# Antibody Fv variants against an Enterobacterales PRD domain-containing protein

The starting design is an antibody Fv that sits against a largely helical surface of a PRD domain-containing protein from Enterobacterales. All structures and binding outcomes here are computed, not measured.

Target sequence: MEQRLQILASANLISAEVHQGMLKVVNKLEQQWGLVIRNSQGQMAITHMANALMRCARGEPVAAMDNELFSEVVESELFERLQMINNDLLSEFSIQIPESEKTYLLSNLYALHLAQAD

Starting design: VH: EVQLVQSGAEVKKPGSSVKVSCKASGYPLRRGLYSWVRQAPGQGLEWMGEIIPLFKTTYYAQKFQGRVTITADESTSTAYMELSSLRSEDTAVYYCARKDKIKPRTPDYWGQGTLVTVSS VL: NFMLTQPHSVSESPGKTVTISCTRSSGSIGSNYVQWYQQRPGSAPTTVIYRNSERPSGVPDRFSGSIDSSSNSASLTISGLKTEDEADYYCQSRDNELLTTVFGGGTKLTVL

This is the structural model for those sequences.
Amino acid sequence: MEQRLQILASANLISAEVHQGMLKVVNKLEQQWGLVIRNSQGQMAITHMANALMRCARGEPVAAMDNELFSEVVESELFERLQMINNDLLSEFSIQIPESEKTYLLSNLYALHLAQAD
Amino acid sequence: EVQLVQSGAEVKKPGSSVKVSCKASGYPLRRGLYSWVRQAPGQGLEWMGEIIPLFKTTYYAQKFQGRVTITADESTSTAYMELSSLRSEDTAVYYCARKDKIKPRTPDYWGQGTLVTVSS
Amino acid sequence: NFMLTQPHSVSESPGKTVTISCTRSSGSIGSNYVQWYQQRPGSAPTTVIYRNSERPSGVPDRFSGSIDSSSNSASLTISGLKTEDEADYYCQSRDNELLTTVFGGGTKLTVL
């Protein structure tokens, strides 16, 4: 986790501000929200969020996830919890995150729960 | 209500590959999580891997890493499992199983199984 | 990286109660939900318990599931045994570090 974020920062792929905020995100996910993130899905979610923050900082957000696909996330029993987690994580950053990028952030949190649920 | 219909039995030679299909009806493929489980004659259930078709995310048992590929085709509502470099110990019934991602408080549903025989 | 250990076989008379154990080798049994599957000879498995103790529609209430943190195990209990309950039974749980599914070795239930 942290080593991956350090590699991205050293390669100038993420800013110092995103790097420091993402270290706090890793801590929150484990310590506050109790998610198991030391796995391939957690690594992907963390890397995606760091890259999304960098896109938004450059003013280059991606278009929203297909509405039909995202409706599966919205309709899940987890959706309210996913929103609470996402809002708490984003509170570590001053970067403005448009709703289009939030569809992917929420979907990655959903995928993380599905990967370890059962 | 949900039905999983698998492809028919196959006889394969060592070193070849097999691709088993699992057609889902009753719900969109993207709503499910699809697992592949095999059972050698007289033996227990062995998990091979799974796919979340919505995200095309796959997870594999370490034993099968590098030999198994699990895919999904939303247009045909079909999940696939391909096992390569077949050996005689790969002789088994191969099952697909589905869990509903939107309603996680529902049981898994299983396909009828596909017998794959690997003999020289 | 854990195993689920079940007894190889159990037997009991019709009308009696049987309990099948499922012991987790490392980590807590409570870390993930436990499922139970019934497999009759020549048939695909079917779910009899999921999320530790929940029954799918159509499964009789004489099937029950529980977990016990002190023995680090799950249990499937079948009361009022019927000859139709004769089957193999498997427990299953998830490994969140490997993102893999673990099955127990299976238990053959004989109803005498």

Binder residues are marked HC (heavy chain) or LC (light chain), and unmarked residues are the target's. Numbering is sequential along each chain and follows no antibody scheme.

CDR-H2 supplies a hydrophobic patch: HC I52 rests on L114, HC L54 on L69 and E72, and HC F55 on S107, Y110 and A111. HC R30 forms salt bridges with E68 and E72, as HC K99 does with D118. The light chain meets the loop at V36 and N39 and the target's C-terminal end. Each step makes one swap in the reference, meaning the best design so far.

## Step 1: HC K103R

HC K103R is a predicted improvement on the starting design and becomes the reference. Neither lysine nor arginine holds a steady contact with the target from this CDR-H3 position, and elsewhere HC R30 stops leaning on E68. The swap keeps the positive charge, and the contacts do not explain the gain.

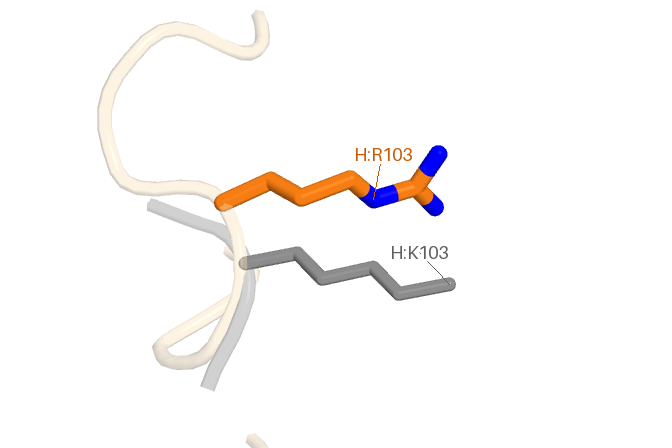
HC K103R, with no target residue near enough to draw; close-ups show the old side chain in gray, the new one in orange and target residues in blue. Dashes in these pictures mark polar contacts in a single prediction; some don't hold up in repeat predictions, and the text doesn't count them.

## Step 2: HC L33K

With HC L33K, the design ranks above the reference in predicted binding, and the swap is kept. Leucine at this CDR-H1 position only grazes L114, whereas lysine forms a salt bridge with D118. HC F55 also comes into contact with L114. The gain plausibly comes from replacing an underused hydrophobic group with an amine that can bond to the target's acidic end.

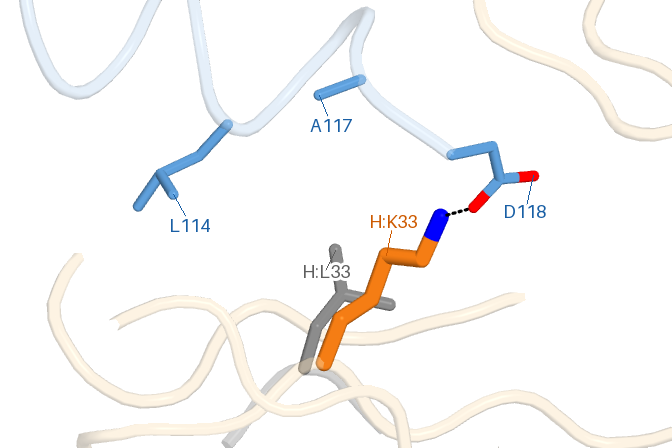
HC L33K with target residues L114, A117 and D118.

## Step 3: HC K101T

The HC K101T variant's predicted affinity rises sharply, making it the new reference. Threonine keeps the contact that lysine makes with L114, and its backbone now hydrogen-bonds to S76 and Y110. Next along CDR-H3, HC I102 settles against E75 and forms a backbone-to-backbone hydrogen bond with E77. HC K33 gains a hydrogen bond to the L114 backbone, while HC F55 leaves L114.

Much of the new bonding uses the main chain. This suggests that the short, β-branched threonine helps by letting the loop lie closer along the target.

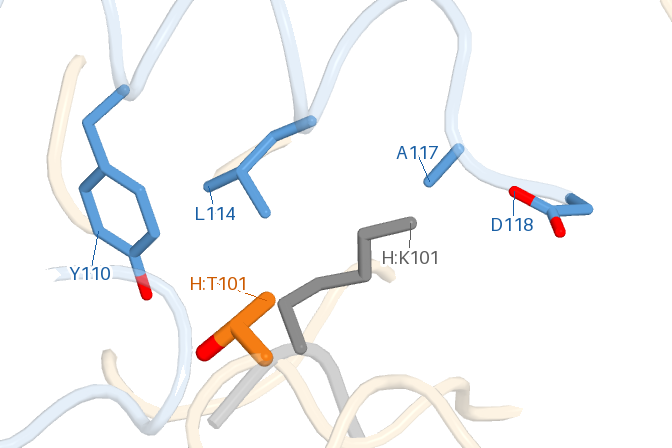
HC K101T with target residues Y110, L114, A117 and D118.

## Step 4: HC R103Y

HC R103Y is expected to make a looser binder than the reference, so arginine stays. In the current reference, HC R103 lies against E77 and forms a salt bridge with it. Tyrosine preserves the packing but has no charge to pair with the carboxylate. That loss appears to outweigh a new salt bridge from HC R30 to E68 and a new contact between HC P104 and E77.

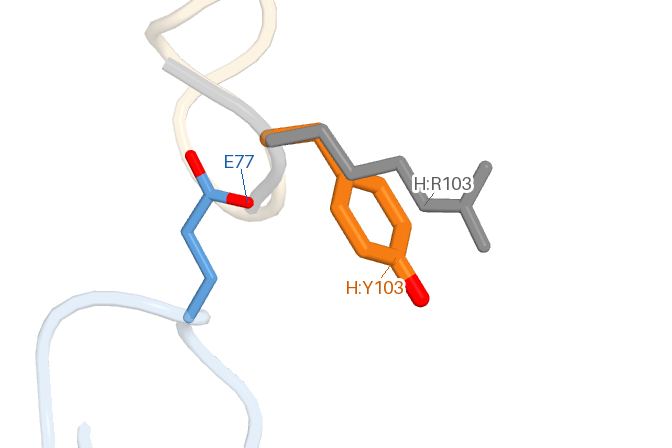
HC R103Y beside target residue E77.

## Step 5: HC L54N

HC L54N is a large predicted regression from the reference and is dropped. The CDR-H2 leucine nestles against L69, E72 and Y110. Asparagine stays against E72 and hydrogen-bonds to it and to the L69 backbone, but gives up the packing with L69 and Y110. HC R31 also loses its hold on E72, and HC T101 its bond to S76.

New contacts from HC I102 to E72 and from LC R94 to D118 do not compensate. Polar groups must shed water to bond at an interface, so asparagine's hydrogen bonds probably return less than burying leucine does.

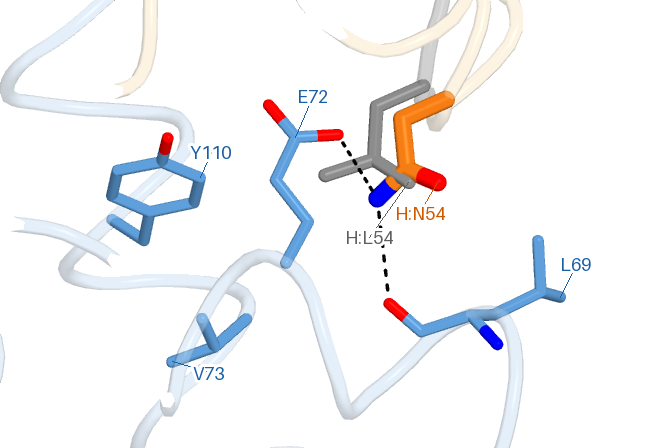
HC L54N among target residues L69, E72, V73 and Y110.

## Step 6: HC R103H

With HC R103H, the design ranks alongside the reference in modelled binding, and the reference stands. Histidine remains against E77 and replaces the salt bridge with a hydrogen bond. Taken with the tyrosine result, this suggests that a polar bond to E77 matters, though it need not be a salt bridge.

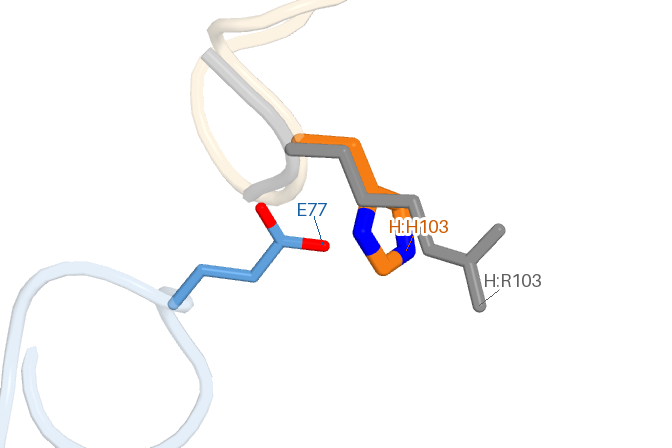
HC R103H beside target residue E77.

## Step 7: HC K33M

The HC K33M variant's computed affinity decreases, so lysine is retained. In the reference, its contact is the hydrogen bond to the L114 backbone. Methionine has a similar reach and rests on L114 but cannot donate that bond, and HC K99 loses contact with D118. Since leucine also trails lysine here, the amine seems to be the useful feature.

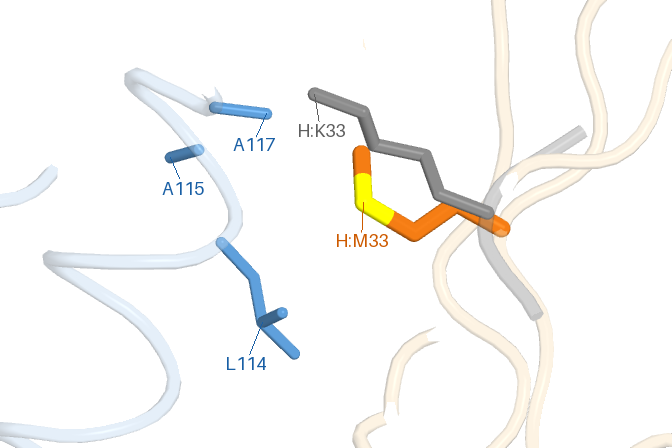
HC K33M with target residues L114, A115 and A117.

## Step 8: HC R31Y

HC R31Y is predicted to loosen binding greatly and is not carried forward. In the reference, this CDR-H1 arginine forms salt bridges with E72 and E75. Tyrosine still lies against E72 and hydrogen-bonds to E75, but the charge pairing is gone, as is the bond from HC T101 to S76. A neutral hydroxyl is probably a poor substitute for a cation between neighboring glutamates.

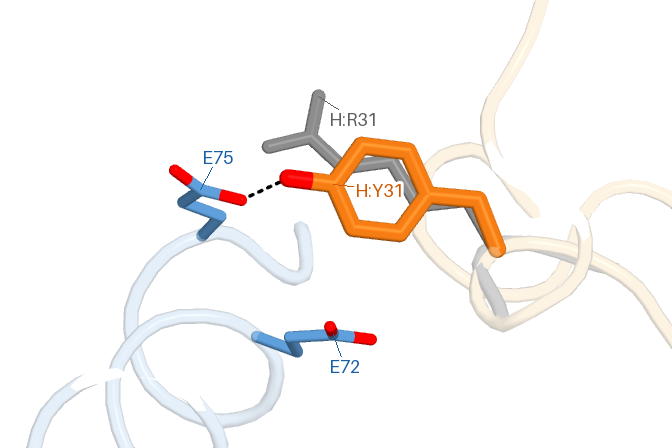
HC R31Y with target residues E72 and E75.

## Step 9: HC F55I

HC F55I marks a steep decline from the reference in modelled binding, and phenylalanine stays. Its ring spans S107, Y110 and A111, whereas isoleucine reaches only A111. The bond from HC T101 to S76 is lost too, although HC R30 gains contact with E68. Both side chains are hydrophobic, so the size and flat shape of the ring likely account for the difference.

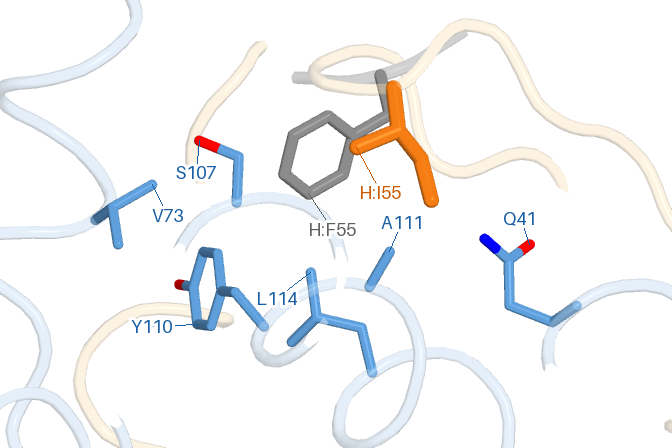
HC F55I among target residues Q41, V73, S107, Y110, A111 and L114.

## Step 10: LC Y33N

With LC Y33N, predicted binding is about level with the reference, which is unchanged. The CDR-L1 tyrosine leans on D118, while asparagine hardly reaches it. A ring against a charged terminal residue apparently contributes little.

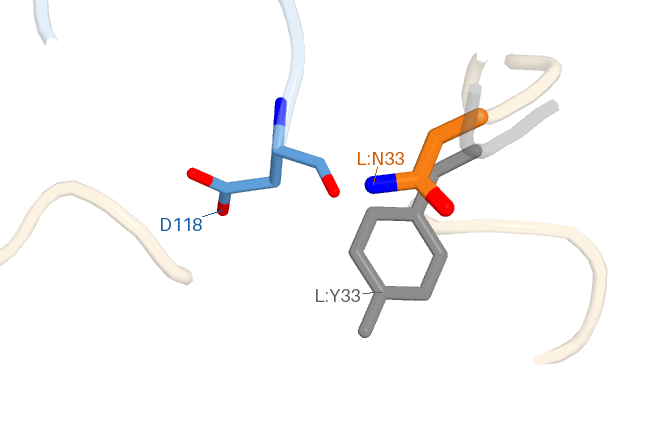
LC Y33N beside target residue D118.

## Step 11: HC L54G

The HC L54G variant's predicted affinity falls far below that of the reference, and the swap is discarded. Leucine's packing against L69, E72 and Y110 shrinks to a faint touch on L69. HC F55 picks up L114, but HC T101 loses S76 and HC P104 loses L78. As with asparagine, the likely cost is lost nonpolar burial, perhaps compounded by glycine's flexibility.

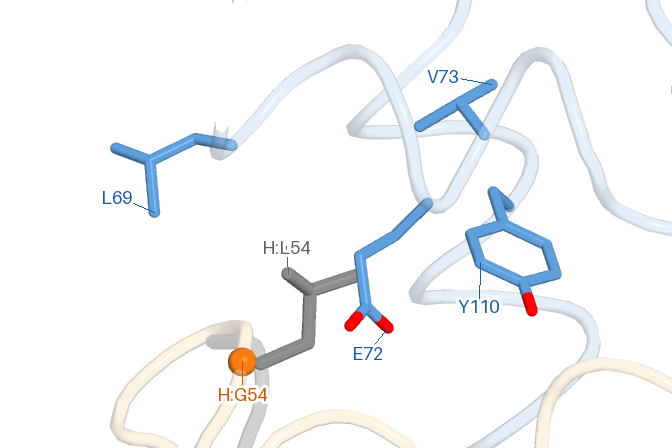
HC L54G among target residues L69, E72, V73 and Y110.

## Step 12: HC Y59Q

HC Y59Q is expected to leave binding neither tighter nor looser, and it is not adopted. The CDR-H2 tyrosine hydrogen-bonds to Q41 and rests on A115, while glutamine merely brushes S40. HC K99 also slips off D118. These contacts seem to add little net benefit, although the structure alone would not suggest so.

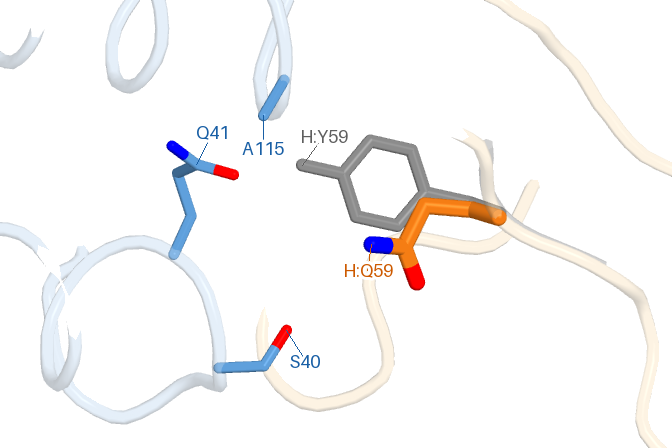
HC Y59Q with target residues S40, Q41 and A115.

## Step 13: HC R103G

HC R103G is a computed regression from the reference and is set aside. Glycine loses the salt bridge and nearly all contact with E77. Its neighbors also let go: HC T101 and HC I102 of S76, and HC P104 of L78. This fits the value of a polar bond to E77, and a more flexible CDR-H3 may add to the cost.

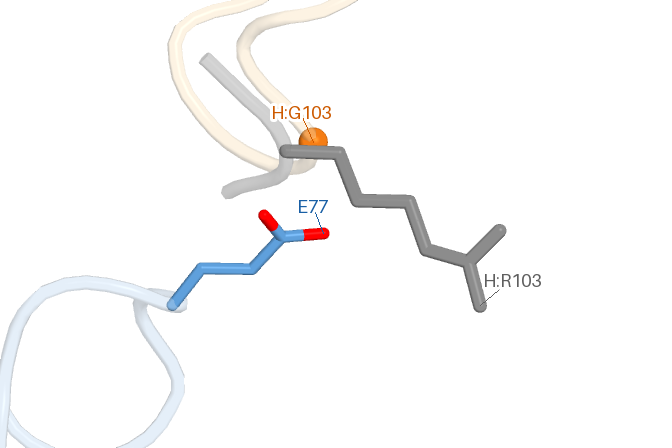
HC R103G beside target residue E77.

## Step 14: LC R94V

With LC R94V, the design ranks below the reference in predicted binding, so arginine remains. This CDR-L3 residue hydrogen-bonds to the A115 backbone. Valine sits against A117 instead, and HC K99 loses contact with D118. Carbonyls at the end of a helix often lack partners, which may explain why a long hydrogen-bond donor suits this spot better.

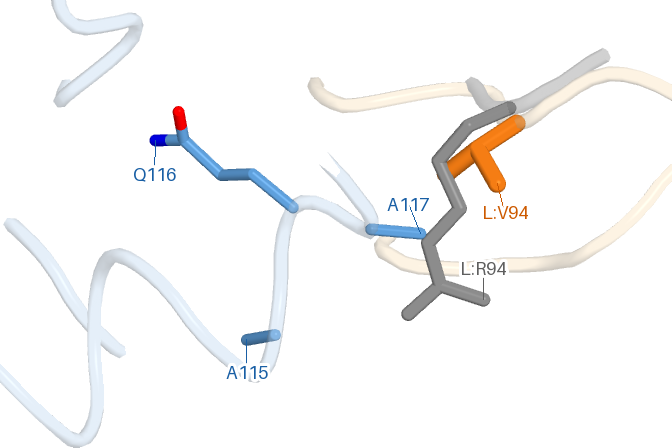
LC R94V with target residues A115, Q116 and A117.

## The design with HC L33K, HC K101T and HC K103R

The best design overall is the one from step 3, which carries these three swaps. It is predicted to bind far better than the start, and its interface is modelled with confidence.

Final design: VH: EVQLVQSGAEVKKPGSSVKVSCKASGYPLRRGKYSWVRQAPGQGLEWMGEIIPLFKTTYYAQKFQGRVTITADESTSTAYMELSSLRSEDTAVYYCARKDTIRPRTPDYWGQGTLVTVSS VL: NFMLTQPHSVSESPGKTVTISCTRSSGSIGSNYVQWYQQRPGSAPTTVIYRNSERPSGVPDRFSGSIDSSSNSASLTISGLKTEDEADYYCQSRDNELLTTVFGGGTKLTVL

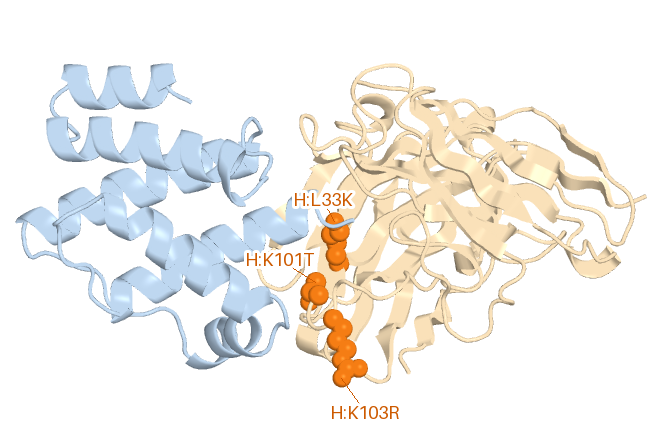
The whole final complex, with the target in pale blue, the binder in pale orange and the side chains from HC L33K, HC K101T and HC K103R as orange spheres.

## What this target wants from a binder

The predictions favor a hydrophobic center, with leucine at HC 54 and an aromatic ring at HC 55 covering the surface around L69, Y110 and A111. Along the acidic edge they favor arginine at HC 31 for E72 and E75, and arginine or histidine at HC 103 for E77. Threonine is preferred to lysine at HC 101, apparently because it lets the CDR-H3 backbone bond to the target. Long donors at HC 33 and LC 94 suit the backbone of L114 and A115.

HC 59 and LC 33 tolerate the amide side chains tried. The predictions argue against shrinking the hydrophobic center or making it polar, removing the charge at HC 31, giving up the polar bond from HC 103 to E77, and replacing the donors at the helix end with nonpolar side chains.